Student: The target is a four helix bundle protein from Verrucomicrobiota: MTNDEIRKNDQAPMTKYPRSVSRDEPVDSEERFWDEGARKPGQELHEGERVYDLEERTARFGEAIIGFAKKIPQNPVNNRLIEQLIGAATSIGANYCEADDGVSRKDFKNKVGTCRKEARETKFFLRMVAASQESLKPEARKLWQEAKELHLIFCAIWRK

The starting minibinder is: MSKGKKTKKELKEIIKELAKEHPEAGKKLLKALGNMTIENLIVLLVDFMKEIGISPEEFLREIF

The two are predicted to dock like this:
């Protein structure tokens, strides 16, 4: 059998949306951490409804992080991680609100740069929490994917 | 021009061209194009590229 036939299955009279739309495999070193022992599909955080309003999306992310942080067992190690995670994650939306109210292009770009930095830091601390609390790793991974996407979005906005 | 200089109009044109190449995935997207800020158009573009299997990171680097 040829390589192409395996991929082609489809017969599907179905729509393209449904399913096997993307078979992207994680290929960078960050994804390797999340894939070890992981089984499940990295389901998107808001797969049902798309939120295109960036301010709302960062707010919802902060809310999701707050809910997640409440599940983290409190001890001296975790309490420091919780503080760092919450601070970075909620600062994304807070700084974007300031950028959105921006009085100058330079001020806007600086605040977006901060959003970008905070999104990257959020990814890092989600990994730290997952390393500390293995049972929370699947949920942390979903939040990490959203933080990664927010970081990408702010990188694009910053460069425009 | 080359990088960091995209207007809302140019982003909408890019999105429309991508939607032509992927008609099923593009239908909802074109409906959502309404009166959006450039930032929200970038969010929409990233979401669309994920849906059609294109790496947003590589694509955005090329156009920004």

Tutor: Every structure and effect on binding here is computed, not measured.

Student: How would you describe the impact of the binder mutations Asn40→Ile and Gly53→His together?

Tutor: Negative, the predictions suggest, so the starting design remains our template, the best so far. Its Asn40, on helix 3, lies against target Tyr52 and Asp53 and hydrogen-bonds to the backbone of target Leu54. Its Gly53, in a loop, makes no lasting contact. The mutant cannot be placed reliably on the target. Isoleucine's side chain cannot make that hydrogen bond, a plausible cause, but either mutation could be responsible.

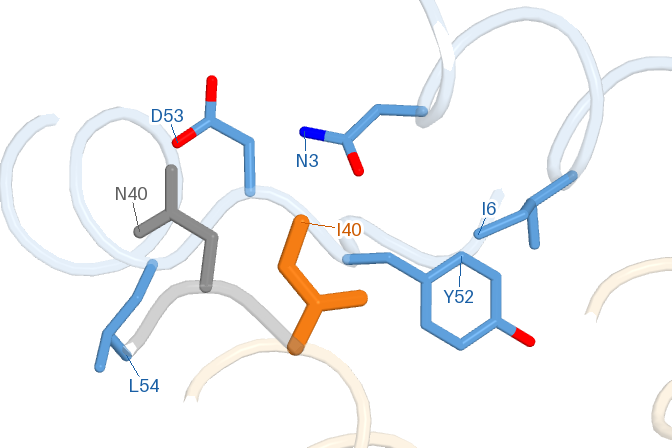
Asn40→Ile, with the old side chain gray, the new one orange, and target residues including Tyr52, Asp53 and Leu54 blue. Here and below, any dashes link polar atoms that lie close in one sampled model; only those that persist from model to model count as bonds in the text.

Student: Does Glu57→Trp improve or worsen binding?

Tutor: Neither; it is predicted to be neutral. On binder helix 4, glutamate touches target Leu152. Tryptophan also reaches target Lys148 and Glu149, and the binder moves, but the broader contact brings no clear gain.

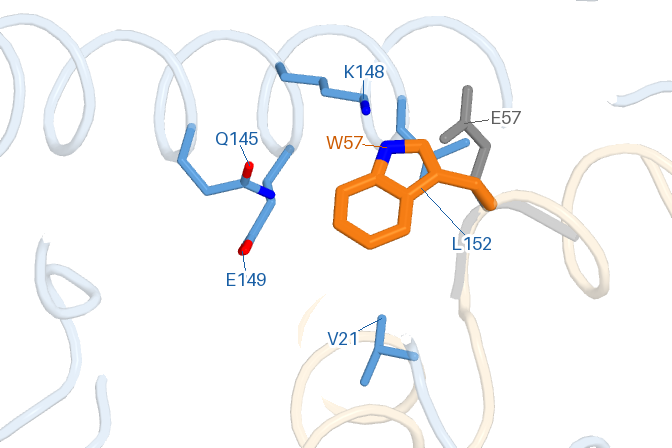
Glu57→Trp near target Lys148, Glu149 and Leu152, with the old binder laid onto the new pose.

Student: Characterise the effect of Lys50→Asp.

Tutor: Neutral: modelled binding is about the same. The helix 3 lysine forms salt bridges with target Glu44 and Glu149. Aspartate loses both and puts a negative charge near the latter. The binder repositions, and those bridges seem dispensable.

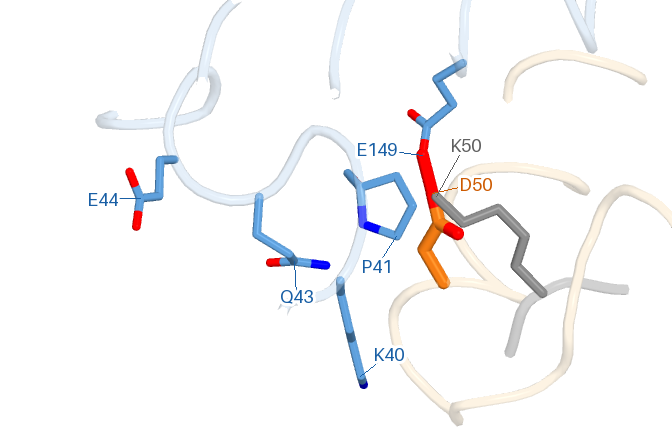
Lys50→Asp, shown with target Glu44 and Glu149.

Student: Sort Phe64→Gln into one of three bins: stronger binder, weaker binder, or no change.

Tutor: Weaker binder, by prediction. The binder's terminal phenylalanine rests on target Ala156 and Lys160, whereas glutamine leaves the complex without a trustworthy arrangement. It may give up the ring's packing without supplying a substitute.

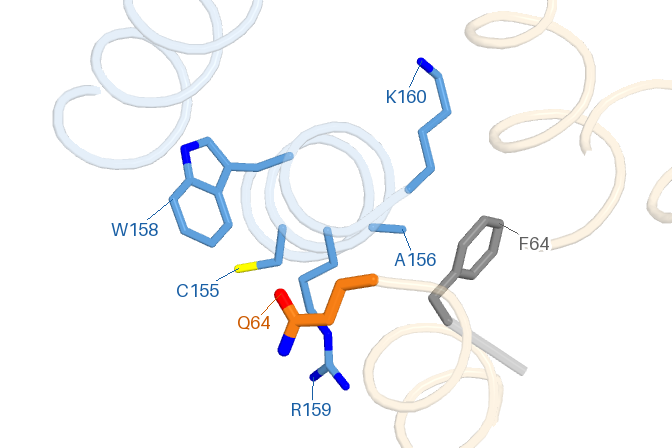
Phe64→Gln near target Ala156 and Lys160, with the mutant laid onto the earlier design's pose.

Student: Does the mutant with Ala25→Ile and Glu39→Ile enhance binding?

Tutor: No, computed binding is essentially unaltered. Binder position 25, on helix 2, has no stable contact either way. On helix 3, Ile39 keeps glutamate's packing against target Phe108 and Ile157 and adds target Leu54, but forfeits a salt bridge to target Lys160. The binder shifts, and its Ala32, Asn40 and Ile42 lose contact with target Tyr52, Asp53 and Ile157, respectively. Gains and losses may cancel.

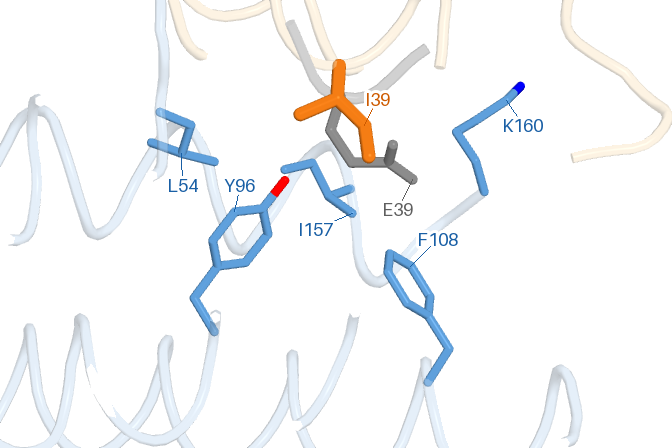
Glu39→Ile, shown with target Leu54, Phe108, Ile157 and Lys160.

Student: Does Val43→Asp hurt binding?

Tutor: Yes, it is expected to hurt. This helix 3 valine nestles against target Tyr52, Leu54 and Ile153, and with aspartate no convincing complex emerges. Burying a charge among those largely nonpolar side chains is probably costly.

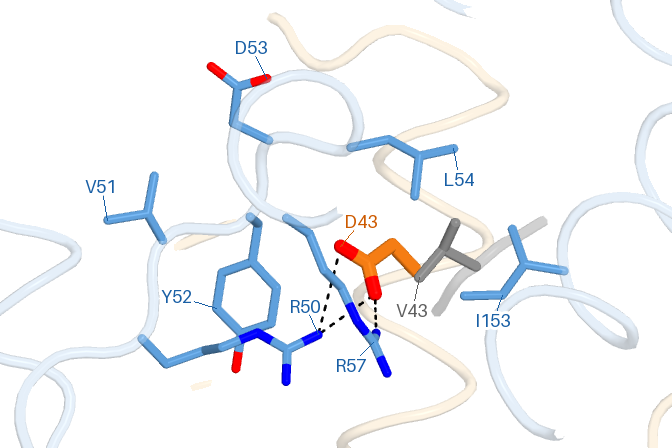
Val43→Asp, shown with target Tyr52, Leu54 and Ile153.

Student: How would you describe the impact of Glu51→Lys?

Tutor: Positive, according to the prediction, and this mutant becomes the template. The helix 3 glutamate only grazes target Arg50. Lysine puts a like charge near that arginine, the binder moves, and its Lys50 loses the salt bridge to target Glu44. These contacts do not explain the gain.

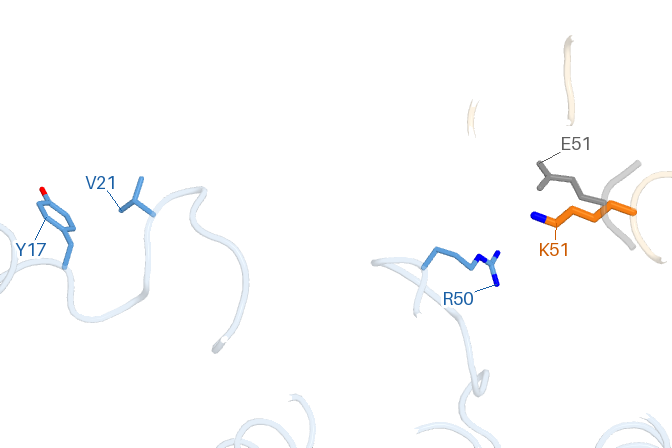
Glu51→Lys, shown with target Tyr17, Val21 and Arg50.

Student: Can you tell me whether Arg61→Tyr improves or worsens binding?

Tutor: Neither; it looks neutral as modelled. The helix 4 arginine hardly reaches target Arg159. Tyrosine lies against that residue and removes a positive charge near it, but this seems to count for little.

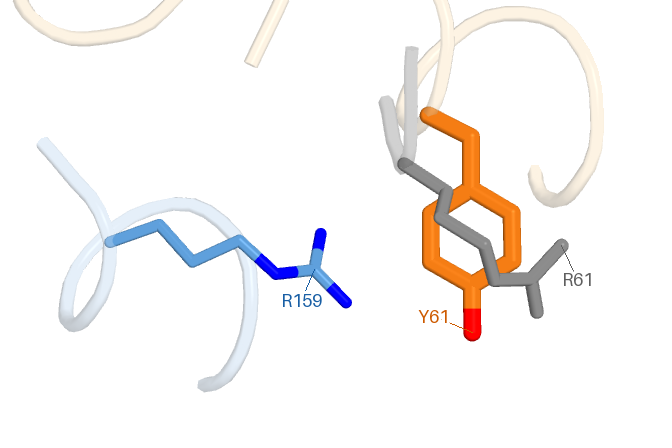
Arg61→Tyr, shown with target Arg159.

Student: Characterise the effect of Ile38→Val with Leu60→Ala.

Tutor: Unfavourable: predicted binding suffers. On binder helix 3, valine preserves isoleucine's contact with target Lys160. On helix 4, Leu60 covers target Leu152 and Ala156, whereas alanine only brushes target Leu152 and Arg159. Binder Glu57 also loses its hold on target Leu152. Reduced hydrophobic packing is a likely cause, though neither mutation is tested alone.

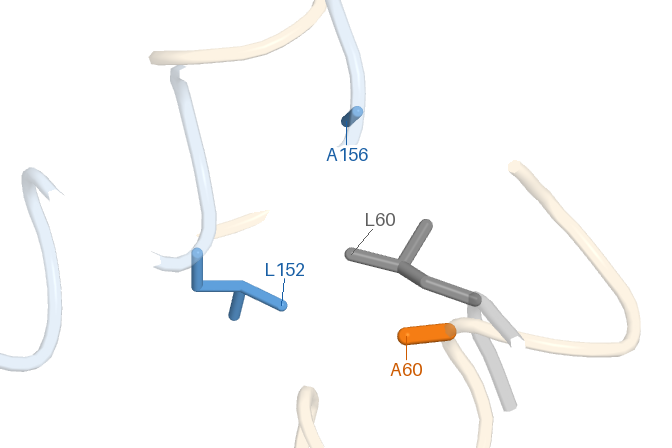
Leu60→Ala, shown with target Leu152 and Ala156.

Student: Where does Gly4→Ser belong: stronger binder, weaker binder, or no change?

Tutor: No change is predicted. This loop glycine skims target Arg159 and Lys160, and serine makes no persistent contact, so little seems to be at stake. Binder Lys51 also moves away from target Arg50.

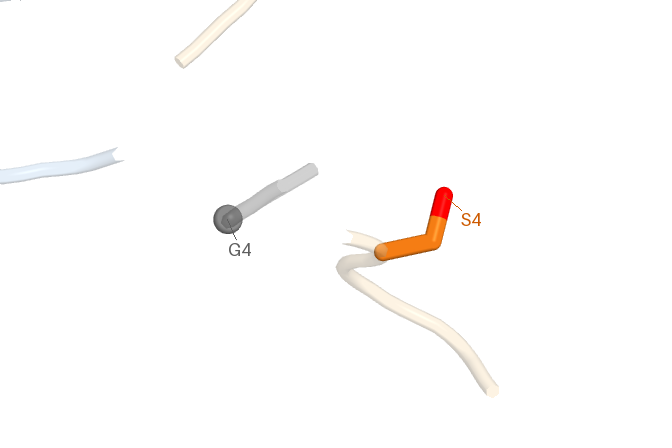
Gly4→Ser, with the old binder laid onto the new pose and no target residue close enough to draw.

Student: Does the Glu39→Tyr mutant enhance binding?

Tutor: No, it reduces modelled binding. The template's Glu39 leans on target Phe108 and Ile157; with tyrosine, the binder's placement becomes uncertain. Since isoleucine is tolerated here in an earlier double mutant, the ring's bulk is a likelier problem than the lost charge.

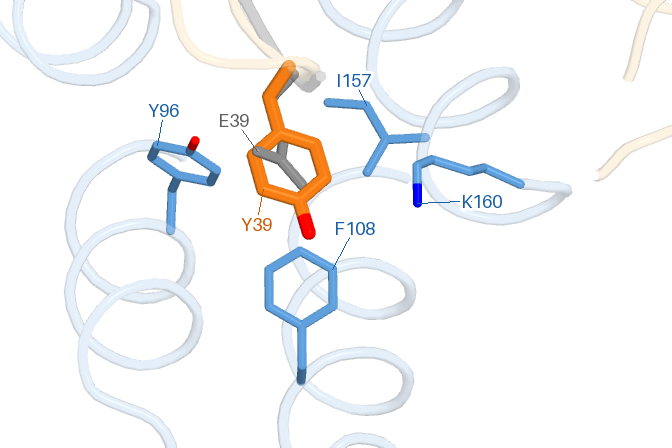
Glu39→Tyr, shown with target Tyr96, Phe108, Ile157 and Lys160.

Student: Does Leu29→Tyr hurt binding?

Tutor: No, it is predicted to help, and it joins Glu51→Lys in the template. Leucine, on binder helix 2, has no consistent contact, while tyrosine reaches target Tyr52. The longer aromatic side chain probably extends the packing around that ring. Binder Lys51 also ends up clear of target Arg50, though that happens with Gly4→Ser without benefit.

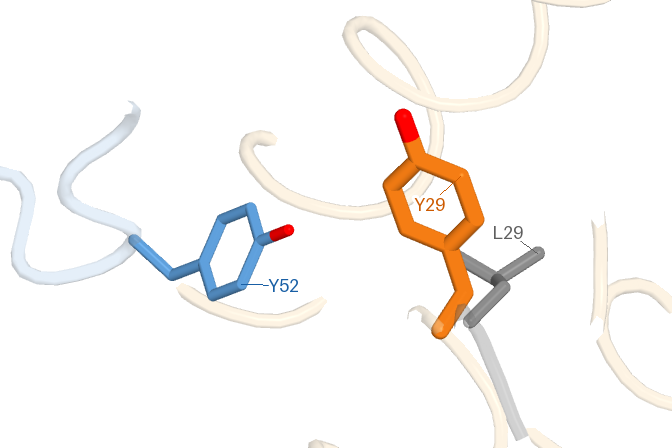
Leu29→Tyr, shown with target Tyr52.

Student: How would you describe the impact of Lys6→Tyr?

Tutor: Negative, going by the prediction, so the template stands. This loop lysine makes only glancing contact with target Lys160, to which the tyrosine hydrogen-bonds through its own backbone. Binder Leu60 gains contact with target Leu152, but both it and binder Ile42 come off target Ala156, which may outweigh the gains.

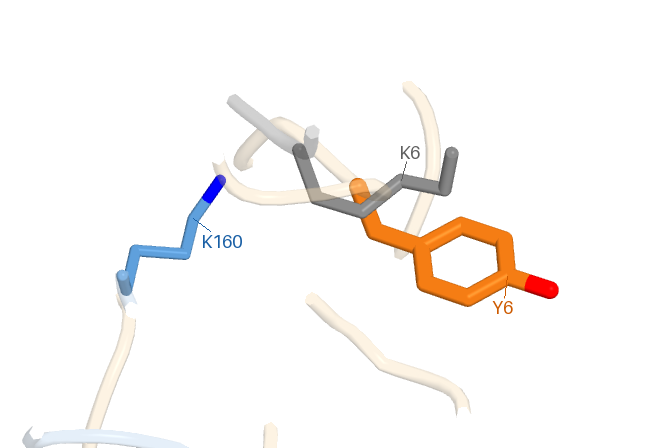
Lys6→Tyr, shown with target Lys160.

Student: Does Asn40→Gln improve or worsen binding?

Tutor: It worsens predicted binding greatly. Glutamine still touches target Tyr52, but loses asparagine's contact with target Asp53 and its hydrogen bond to the backbone of target Leu54. The binder shifts, and its Tyr29, Ala32 and Asp47 all part from target Tyr52. One extra methylene apparently misplaces an amide that anchors this region.

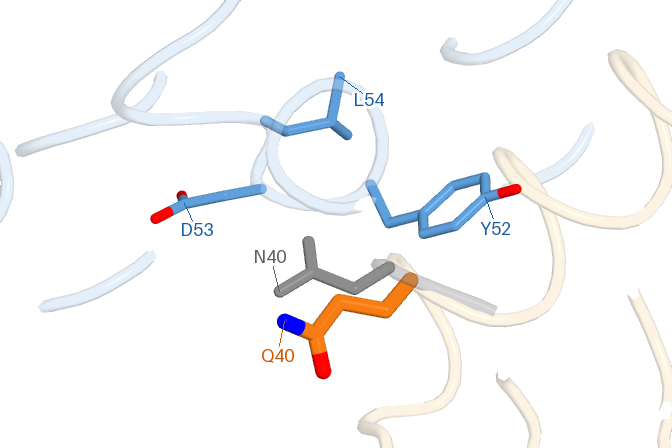
Asn40→Gln, shown with target Tyr52, Asp53 and Leu54.

Student: Characterise the effect of Ile38→Glu with Lys50→His.

Tutor: Neutral: computed binding hardly changes. Binder Glu38 replaces packing against target Lys160 with a salt bridge. Binder His50 stays against target Glu149, exchanging a salt bridge for a hydrogen bond. The binder resettles, and its Val46 leaves target Glu149 and Ile153. These trades may balance out.

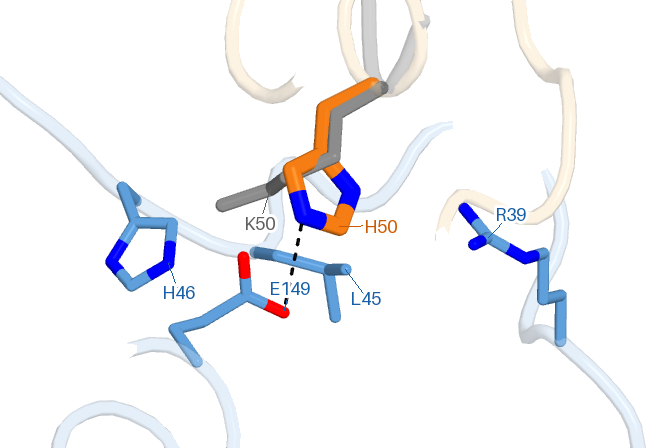
Lys50→His near target His46 and Glu149, with the old binder laid onto the new pose.

Student: Sort Lys6→Tyr with Phe64→Ser: stronger binder, weaker binder, or no change?

Tutor: Stronger binder, as modelled, and both mutations enter the template. Where Lys6 only grazes target Lys160, binder Tyr6 now takes over the phenylalanine's packing against target Ala156 and Lys160. It hydrogen-bonds to the former's backbone and, through its own backbone, to the latter. Binder Ser64 touches target Cys155 and also bonds to the backbone of target Ala156.

As the binder shifts, its Glu57 gains a salt bridge to target Lys148 and its Leu60 meets target Leu152. In exchange, its Lys50 nears the like-charged target Arg57, its Met36 leaves target Tyr52, and its Ile42 leaves target Ala156 and Ile157. Since Lys6→Tyr alone is unfavourable, the small serine may make room for the tyrosine, though serine is never tested by itself.

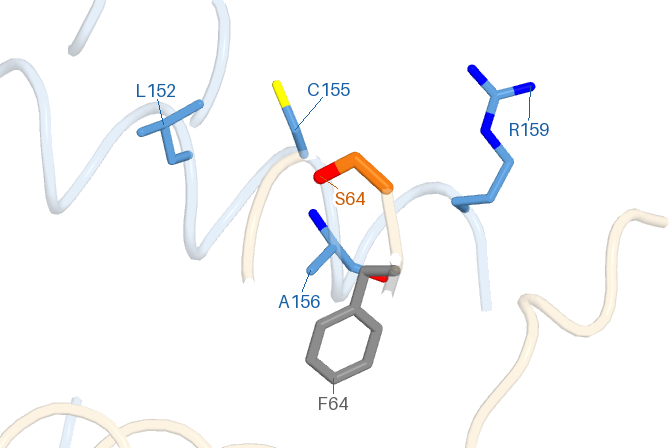
Phe64→Ser near target Cys155 and Ala156, with the old binder laid onto the new pose.

Student: Which design is best overall?

Tutor: The one carrying Lys6→Tyr, Leu29→Tyr, Glu51→Lys and Phe64→Ser. It is predicted to bind far better than the start, with a confidently modelled interface. Its sequence is: MSKGKYTKKELKEIIKELAKEHPEAGKKYLKALGNMTIENLIVLLVDFMKKIGISPEEFLREIS

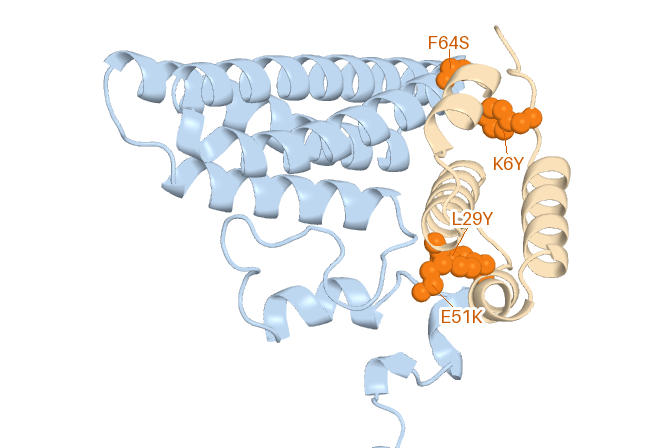
The final complex, with the target pale blue, the binder pale orange, and side chains that differ from the start as orange spheres.

Student: What does this target want from a binder?

Tutor: The predictions favour a snug fit around the target loop bearing Tyr52. On the binder, that means asparagine at 40 to bond to the backbone of target Leu54, a compact nonpolar valine at 43, and tyrosine at 29, with Ala32, Leu44 and Asp47 also against the target's ring.

Along the target helix bearing Leu152, Ile153 and Ala156, the favoured design supplies hydrophobic Ile42, Leu60 and Ile63. The predictions also appear to favour an aromatic ring against target Ala156 and Lys160, from binder Phe64 or, better, from Tyr6 paired with Ser64. Binder Lys51 is preferred for no evident reason, while the changes to salt bridges at binder position 50, and larger rings at 57 or 61, make little difference.

They argue against lengthening the binder's Asn40, putting aspartate at 43 or tyrosine at 39, and making Lys6→Tyr or Phe64→Gln alone. Less certainly, they also argue against shrinking its Leu60.